Scientist: The target is a bacterial multi-ubiquitin domain-containing protein, possibly just one domain of it.

Target sequence: MTSRDADKGFDIIVNGTNHSVPNDEVSFDQVVDIAYPSGGRGPLITYTVDFYNGAGRPPEGKLTKDQKAKIKDGTVFNVTRTDRS

Starting binder, a 92-residue minibinder: PSEEEESRFIREVFEEGYKLIGELRKQGREITEEQLRRLGEEMARIIEEIARRLGFSEEEIREYSREQYEKLKRFFRNIAEQFNEEVRRRLQ

The predicted pose of the binder on its target:
């Protein structure tokens, strides 16, 4: 790593616990991995990501698989894992 | 309120909300409509308490709480419904 890492991060809430992330955006996969670090992927596993108090417009909604959410301190995510296996 | 004050308020409100719904999830059975109503009433009191501690005016508390409370209720109701679906699946 040759870039700066002294910059402040962003404090977000994922499934009720506080997490610090380095960038002002998070992807669907990033937030899923924060919520379920051992949850895995597969055709019978579905993740649903809801957010609140985001930095984008609208500031709340669902985050879909190919999207990123703009975040700020206090952005909230809820991630639900459904396993139909 | 400033962006920092709002962010701190939101974080504290959600941390408390997750604690409350977490207690309901521990019962191991479906969360009822009555339990959700009681959670909503407790959330309303908690929102006011946190806002006062953070220095919000009474007018700010009333206006902000009304608008955000409905969004929060929808958010936590969705969580409860997802939990209830999982409970029903385990019983099948």
């Amino acid at each position: 790593m040759t870039s700066r890492d002294a910059d402040k991060g962003f404090d977000i809430i994922v499934n009720g616990t506080n997490h610090s992330v380095p960038n002002d955006e998070v992807s669907f996969d990033q937030v899923v991995d924060i919520a379920y670090p051992s949850g895995g992927r597969g055709p019978l596993i579905t993740y649903t990501v809801d957010f609140y108090n985001g930095a984008g417009r609208p500031p709340e909604g669902k985050l879909t698989k190919d999207q990123k959410a703009k975040i700020k301190d206090g952005t909230v995510f809820n991630v639900t894992r459904t396993d139909r296996s | 309120p400033s962006e920092e004050e709002e962010s701190r308020f939101i974080r504290e409100v959600f941390e408390e909300g997750y604690k409350l719904i977490g207690e309901l999830r521990k019962q191991g059975r479906e969360i009822t409509e009555e339990q959700l109503r009681r959670l909503g009433e407790e959330m309303a009191r908690i929102i006011e308490e946190i806002a006062r501690r953070l220095g919000f005016s009474e007018e700010e508390i009333r206006e902000y709480s009304r608008e955000q409370y409905e969004k929060l209720k929808r958010f936590f109701r969705n969580i409860a419904e997802q939990f209830n679906e999982e409970v029903r699946r385990r019983l099948q």

The structures are modelled, and whether a mutation strengthens, weakens or preserves binding is also computed, not measured. The first round is Phe14Glu/Glu15Ile, on the binder's first helix. How does it fare?

Colleague: It ranks far worse than the starting design, which stays the incumbent. Phe14 lies against the target's Tyr52 and Val76, while Glu15 only grazes Ile13 and Asn18. The model places neither new side chain reliably, so there are no new contacts to read. One likely factor is that a charged Glu14 suits that greasy, aromatic patch poorly.

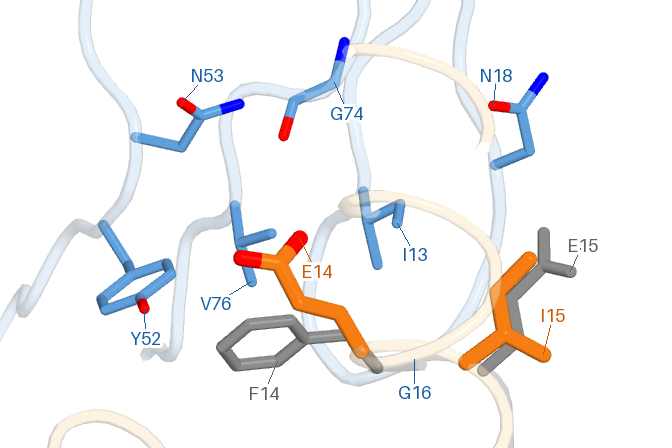
Phe14Glu/Glu15Ile laid onto the earlier design's pose, near target Tyr52, Val76 and Ile13; the old side chains are gray, the new ones orange and the target's residues blue. Only one of the repeated predictions is pictured each time, with dashes for its possible hydrogen bonds; the text follows the consensus of the predictions, so the two can differ.

Scientist: Next is Ser7Gly/Lys71Met, one mutation on the first helix and one on the third.

Colleague: The pair is predicted to bind better, and it becomes the incumbent. Ser7 hydrogen-bonds to the backbone of target Asp73, and Gly7 gives that up. Lys71 packs on Tyr52 and forms a salt bridge with target Glu60. Met71 packs on Tyr52 and Asn53 instead, and the binder's own Arg74 takes over the salt bridge to Glu60. Perhaps an uncharged, greasy side chain simply suits Tyr52, but the two mutations aren't separated.

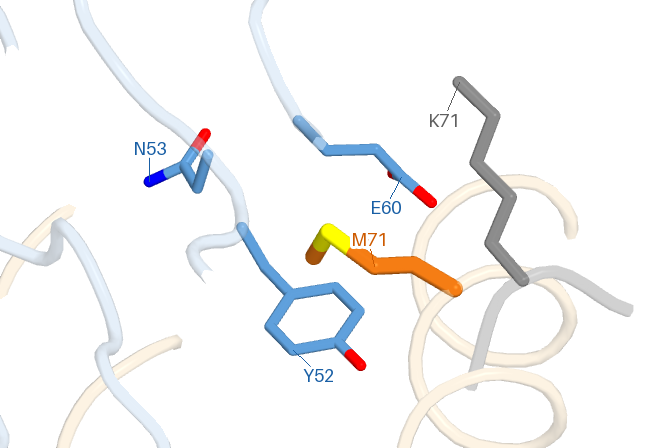
Lys71Met beside target Tyr52, Asn53 and Glu60.

Scientist: Then Met71Gln/Arg74Glu, both on the third helix.

Colleague: This one is predicted to diminish binding strongly, so the incumbent stands. Before the change, Met71 covers Tyr52 and Asn53, and Arg74 pairs with Glu60. Neither replacement gets a trustworthy position in the model. Glu74 would bring a negative charge towards the negative Glu60, which probably hurts, though Gln71 may share the blame.

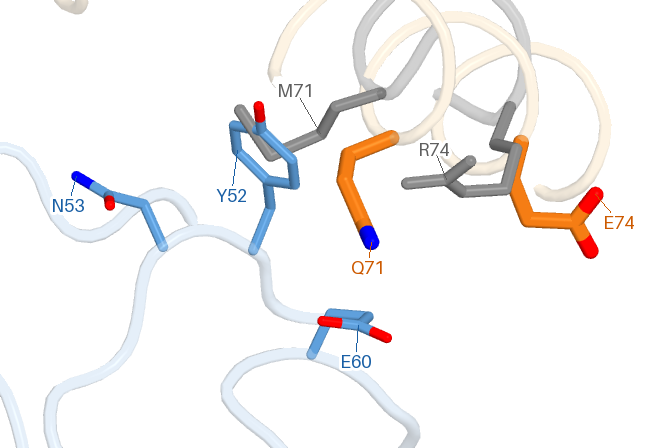
Met71Gln/Arg74Glu, with target Tyr52, Asn53 and Glu60 drawn.

Scientist: What about Lys26Ala/Ser65Gly, on the first and third helices?

Colleague: It ranks better and is carried forward. Neither position has a lasting contact with the target, before or after. The one recorded change is elsewhere: the binder's Gln82 loses a hydrogen bond to target Asn78, which would hardly help. The contacts leave this gain unexplained.

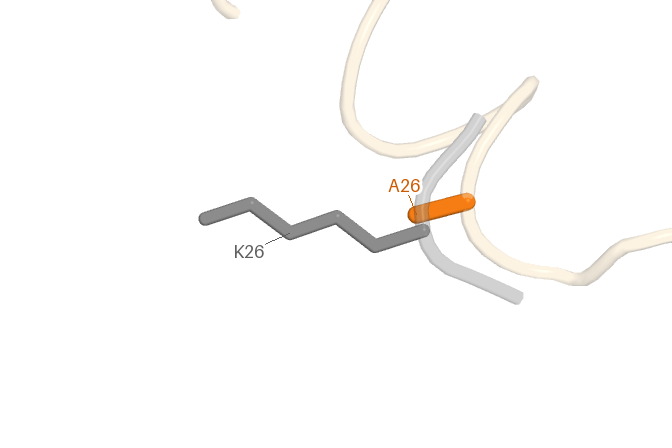
Lys26Ala, where no target residue is close enough to be drawn.

Scientist: Now Gln82Met/Arg89Asn, further along the third helix.

Colleague: That is expected to reduce affinity by a wide margin, and the incumbent is kept. Gln82 hydrogen-bonds to target Asp50 and Thr80. Met82 still packs on Thr80 but can't make those bonds, a plausible cost. Arg89 sits near target Arg84, a like charge, and Asn89 removes that clash but makes no steady contact. The relief evidently doesn't rescue the pair.

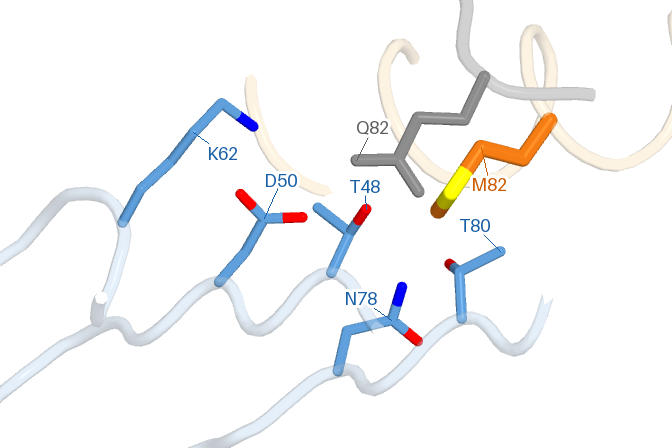
Gln82Met near target Asp50, Thr80 and Asn78.

Scientist: Ile10Leu/Phe14Leu puts leucine at two first-helix positions.

Colleague: It is predicted to bind far worse, so nothing changes in the incumbent. Ile10 packs on target Gly74, whereas Leu10 shifts to Asn53. Phe14 packs on Val76, and Leu14 reaches both Ile13 and Val76. Contact is therefore not lacking, but Leu14 has no aromatic ring, which may matter. Met71 also loses its packing on Asn53.

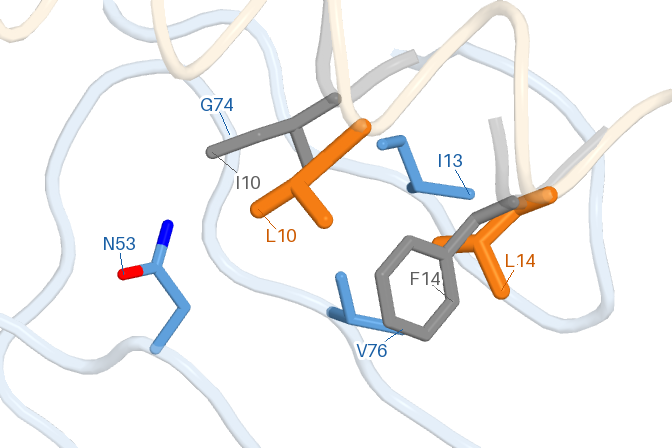
Ile10Leu/Phe14Leu near target Ile13, Asn53, Gly74 and Val76.

Scientist: And Ile10Val/Asn78Arg, on the first and third helices?

Colleague: The complex is predicted to be stabilized, and this pair joins the incumbent. Val10 packs on Asn53 as well as Gly74. Asn78 hydrogen-bonds to target Asp50 and Tyr52; Arg78 packs on Asp50 and forms a salt bridge with it, despite lying close to the like-charged Lys62. The new pairing of opposite charges is a reasonable explanation, though Val10 could contribute.

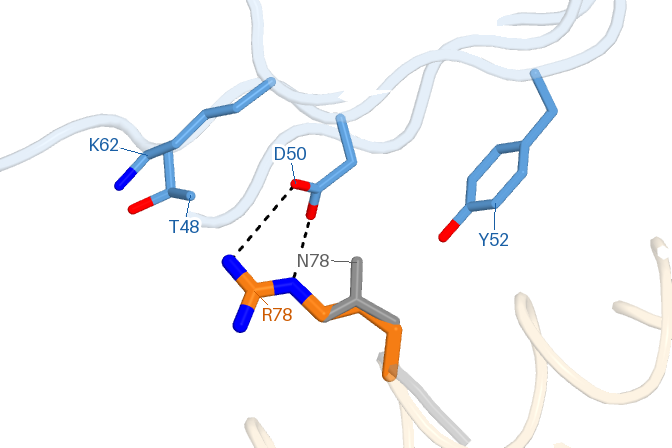
Asn78Arg with target Asp50, Tyr52 and Lys62.

Scientist: Glu15Gln is a single mutation on the first helix.

Colleague: It is predicted to boost binding, and the incumbent now carries Gln15. Glu15 only skims target Gly16 and Asn18, while Gln15 packs on Ile13. Losing the charge probably makes it easier to sit against a greasy residue. With nothing else altered, the gain belongs to this mutation.

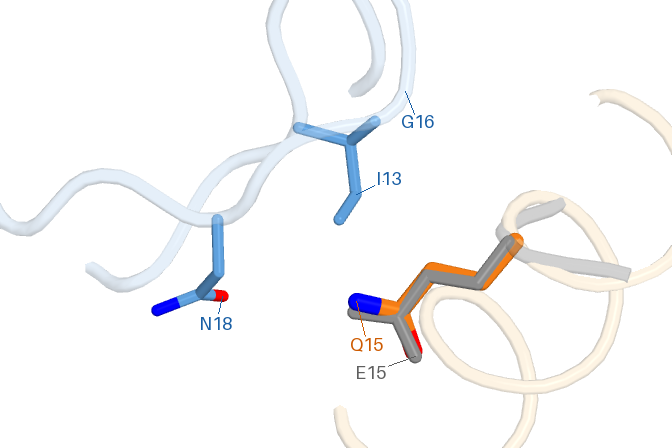
Glu15Gln near target Ile13, Gly16 and Asn18.

Scientist: Gln82Tyr/Arg89Trp brings two aromatic residues to the third helix.

Colleague: It ranks worse, so the incumbent keeps Gln82 and Arg89. Tyr82 gains contacts: it packs on Thr48, Asp50 and Thr80 and hydrogen-bonds to Asp50 and Lys62, but no longer to Thr80. Trp89 still packs on Arg84 without the like charge. On contacts alone this looks like an improvement, so they don't explain the result.

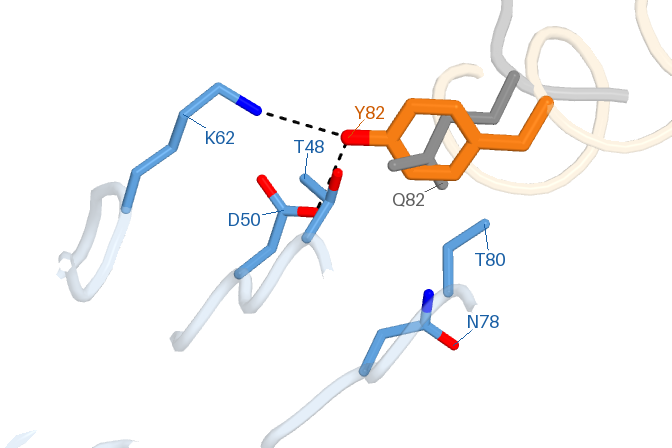
Gln82Tyr among target Thr48, Asp50, Lys62 and Thr80.

Scientist: Arg74Leu/Arg78His replaces two third-helix arginines.

Colleague: This is predicted to destabilize the complex severely, and it is dropped. Leu74 loses the salt bridge to Glu60 and touches nothing steadily. His78 keeps a hydrogen bond to Asp50 but not the salt bridge. Weaker charge pairing with two acidic target residues is the likely problem, with the shares unknown.

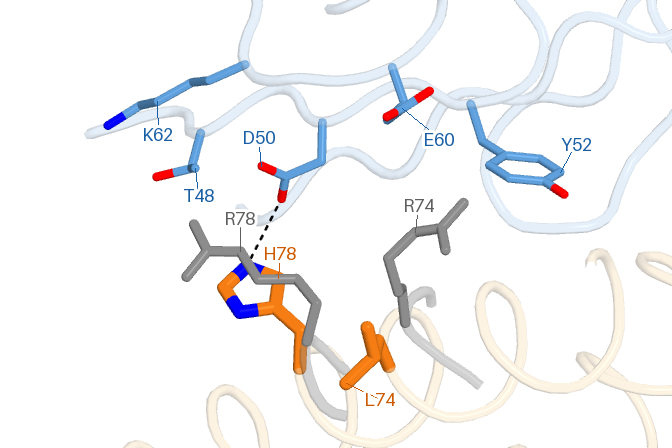
Arg74Leu/Arg78His near target Glu60 and Asp50.

Scientist: Arg74Lys, on its own, keeps the positive charge.

Colleague: Even so, it ranks far worse, and Arg74 stays in the incumbent. Lys74 still forms the salt bridge with Glu60, and Gln82 even gains a hydrogen bond to target Asn78. The listed contacts can't account for so large a drop. What the round does isolate is a preference for arginine itself here, not just for a positive charge.

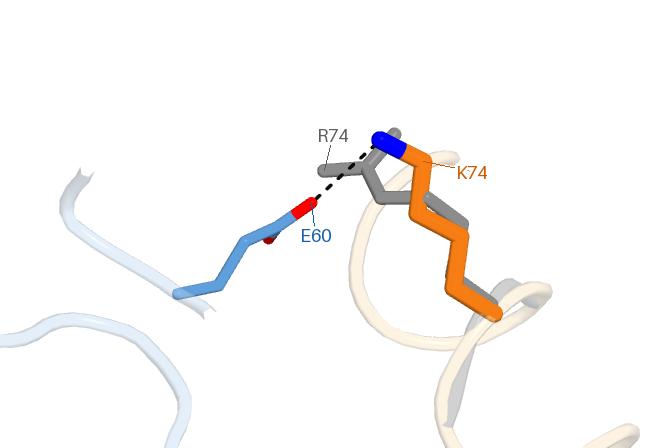
Arg74Lys facing target Glu60.

Scientist: Val10Leu/Met71Asn changes both helices again.

Colleague: It is expected to reduce affinity greatly, leaving the incumbent as it is. Leu10 packs on Tyr52 and Asn53 but leaves Gly74. Asn71 hydrogen-bonds to Tyr52 and packs on it, yet loses Asn53. Around them, Arg11, Gln15 and Arg78 lose packing on Asp11, Ile13 and Asp50. Swapping greasy Met71 for a shorter, polar residue may be part of the cost.

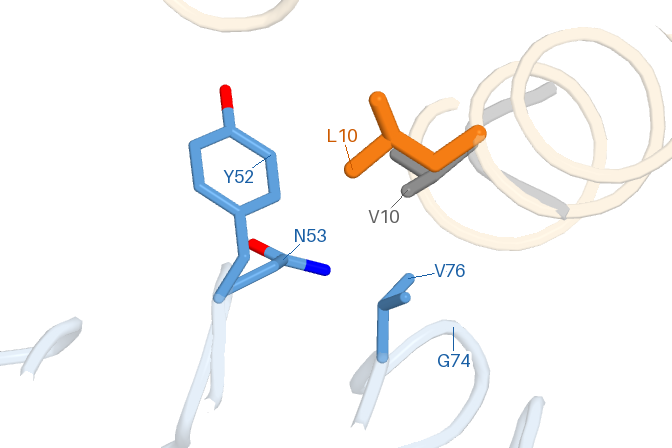
Val10Leu with target Tyr52, Asn53 and Gly74.

Scientist: Arg11Asn/Arg78Phe removes one arginine from each of those helices.

Colleague: It is predicted to bind far worse, and both arginines stay. Arg11 packs on target Asp11, Ile13 and Gly74 and hydrogen-bonds to Asn18; Arg78 pairs with Asp50. The model can't settle either new side chain. Both mutations discard a positive charge near an acidic target residue, a likely but unseparated cause.

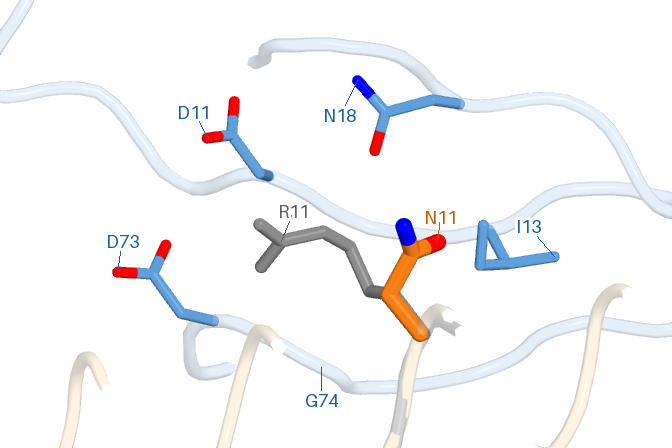
Arg11Asn laid onto the earlier design's pose, near target Asp11, Ile13, Asn18 and Gly74.

Scientist: Gln15Met/Tyr18Arg keeps to the first helix.

Colleague: Binding is predicted to diminish, so the incumbent holds. Met15 packs on Ile13 just as Gln15 does. Arg18 keeps Tyr18's packing on Asn15 and Gly16 and its hydrogen bond to Asn78, but loses Ile13. Giving up an aromatic ring beside that greasy residue might cost something, though the contacts differ little.

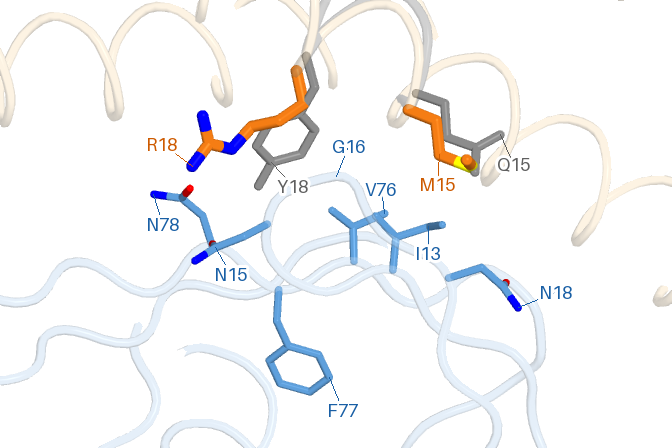
Tyr18Arg/Gln15Met near target Ile13, Asn15, Gly16 and Asn78.

Scientist: Phe14Tyr/Arg78Glu is next, one mutation per helix.

Colleague: It ranks far worse and is set aside. Tyr14 still packs on Val76 but not on Tyr52. Glu78 pairs with target Lys62, yet now sits near Asp50 with the same charge. Trading attraction to Asp50 for repulsion is the probable trouble, although Tyr14 may add to it.

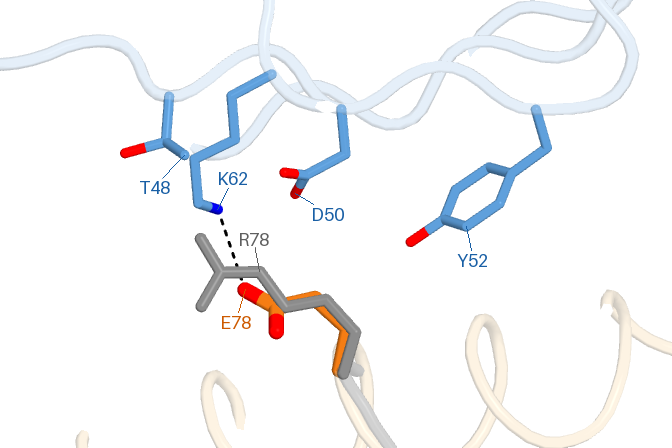
Arg78Glu between target Asp50 and Lys62.

Scientist: Glu4Lys/Glu6Tyr lies near the start of the first helix.

Colleague: It is expected to enhance affinity, and it enters the incumbent. Neither glutamate has a steady target contact. Lys4 packs on Asp73 and forms a salt bridge with it, while Tyr6 only brushes Asn53. The new charge pairing is the more visible candidate, but the mutations come together.

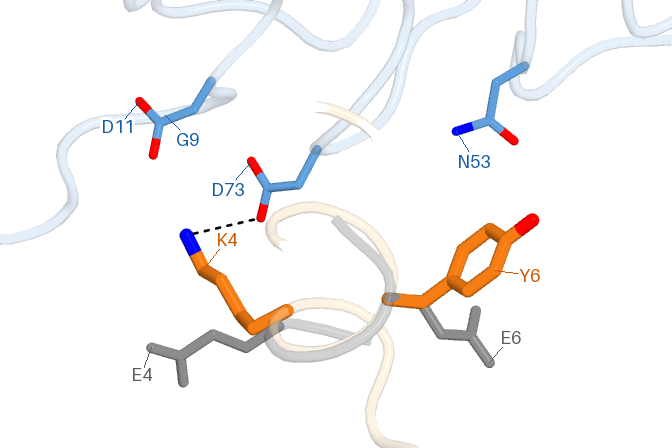
Glu4Lys/Glu6Tyr near target Asp73 and Asn53.

Scientist: And Val10Ile/Gln15Lys, also on the first helix?

Colleague: It is predicted to bind far worse, so the incumbent is unchanged. Ile10 packs on Asn53 and Gly74 as Val10 does, and Lys15 still packs on Ile13. The losses are nearby: Arg11's hydrogen bond to Asn18 and Phe14's packing on Tyr52. A charged Lys15 against Ile13 may be unfavorable, but the contacts don't settle it.

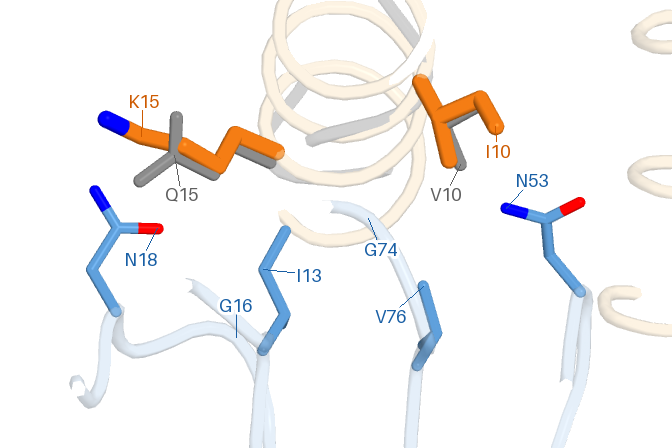
Val10Ile/Gln15Lys near target Ile13, Asn53 and Gly74.

Scientist: Which design is best overall?

Colleague: The one set by Glu4Lys/Glu6Tyr, which ranks far better than the starting design.

Final binder: PSEKEYGRFVREVFQEGYKLIGELRAQGREITEEQLRRLGEEMARIIEEIARRLGFSEEEIREYGREQYEMLKRFFRRIAEQFNEEVRRRLQ

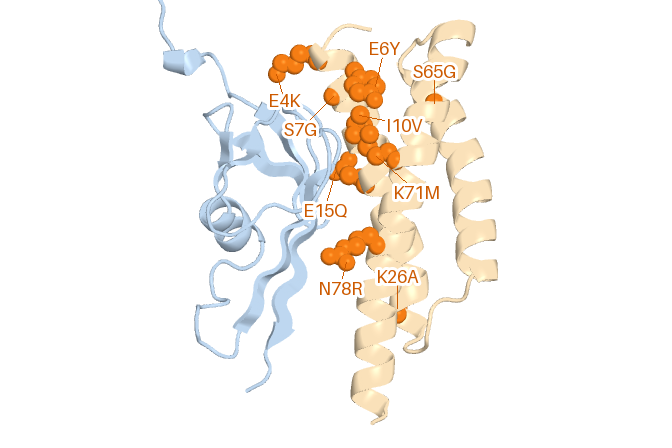
The whole final complex, with the target pale blue, the binder pale orange and the side chains that differ from the start shown as orange spheres.

Scientist: So what does this target want from a binder?

Colleague: The predictions favor two helices that combine greasy contacts with well-placed positive charge. On the third helix, Arg74 facing Glu60 is the clearest need, since even lysine alone ranks far worse. Arg78 suits Asp50; histidine, phenylalanine and glutamate all do badly there, though always with a partner mutation. Met71 suits Tyr52 better than the polar residues tried, and Gln82 outranks methionine and tyrosine, with the same caveat.

On the first helix, uncharged Gln15 beats Glu15 against Ile13, and that result is isolated. Phe14 by Tyr52 and Val76, Val10 by Asn53 and Gly74, Arg11 by Asp11 and Tyr18 by Asn15 and Gly16 are all best left alone, though their replacements were tested only in pairs. Lys4 probably helps by meeting Asp73.

What to avoid is negative charge facing Glu60 or Asp50, and charge pressed against the greasy patch around Tyr52 and Val76. Nor should contacts be counted as proof: Arg74Lys keeps its salt bridge and Gln82Tyr/Arg89Trp gains contacts, yet both are predicted to bind worse.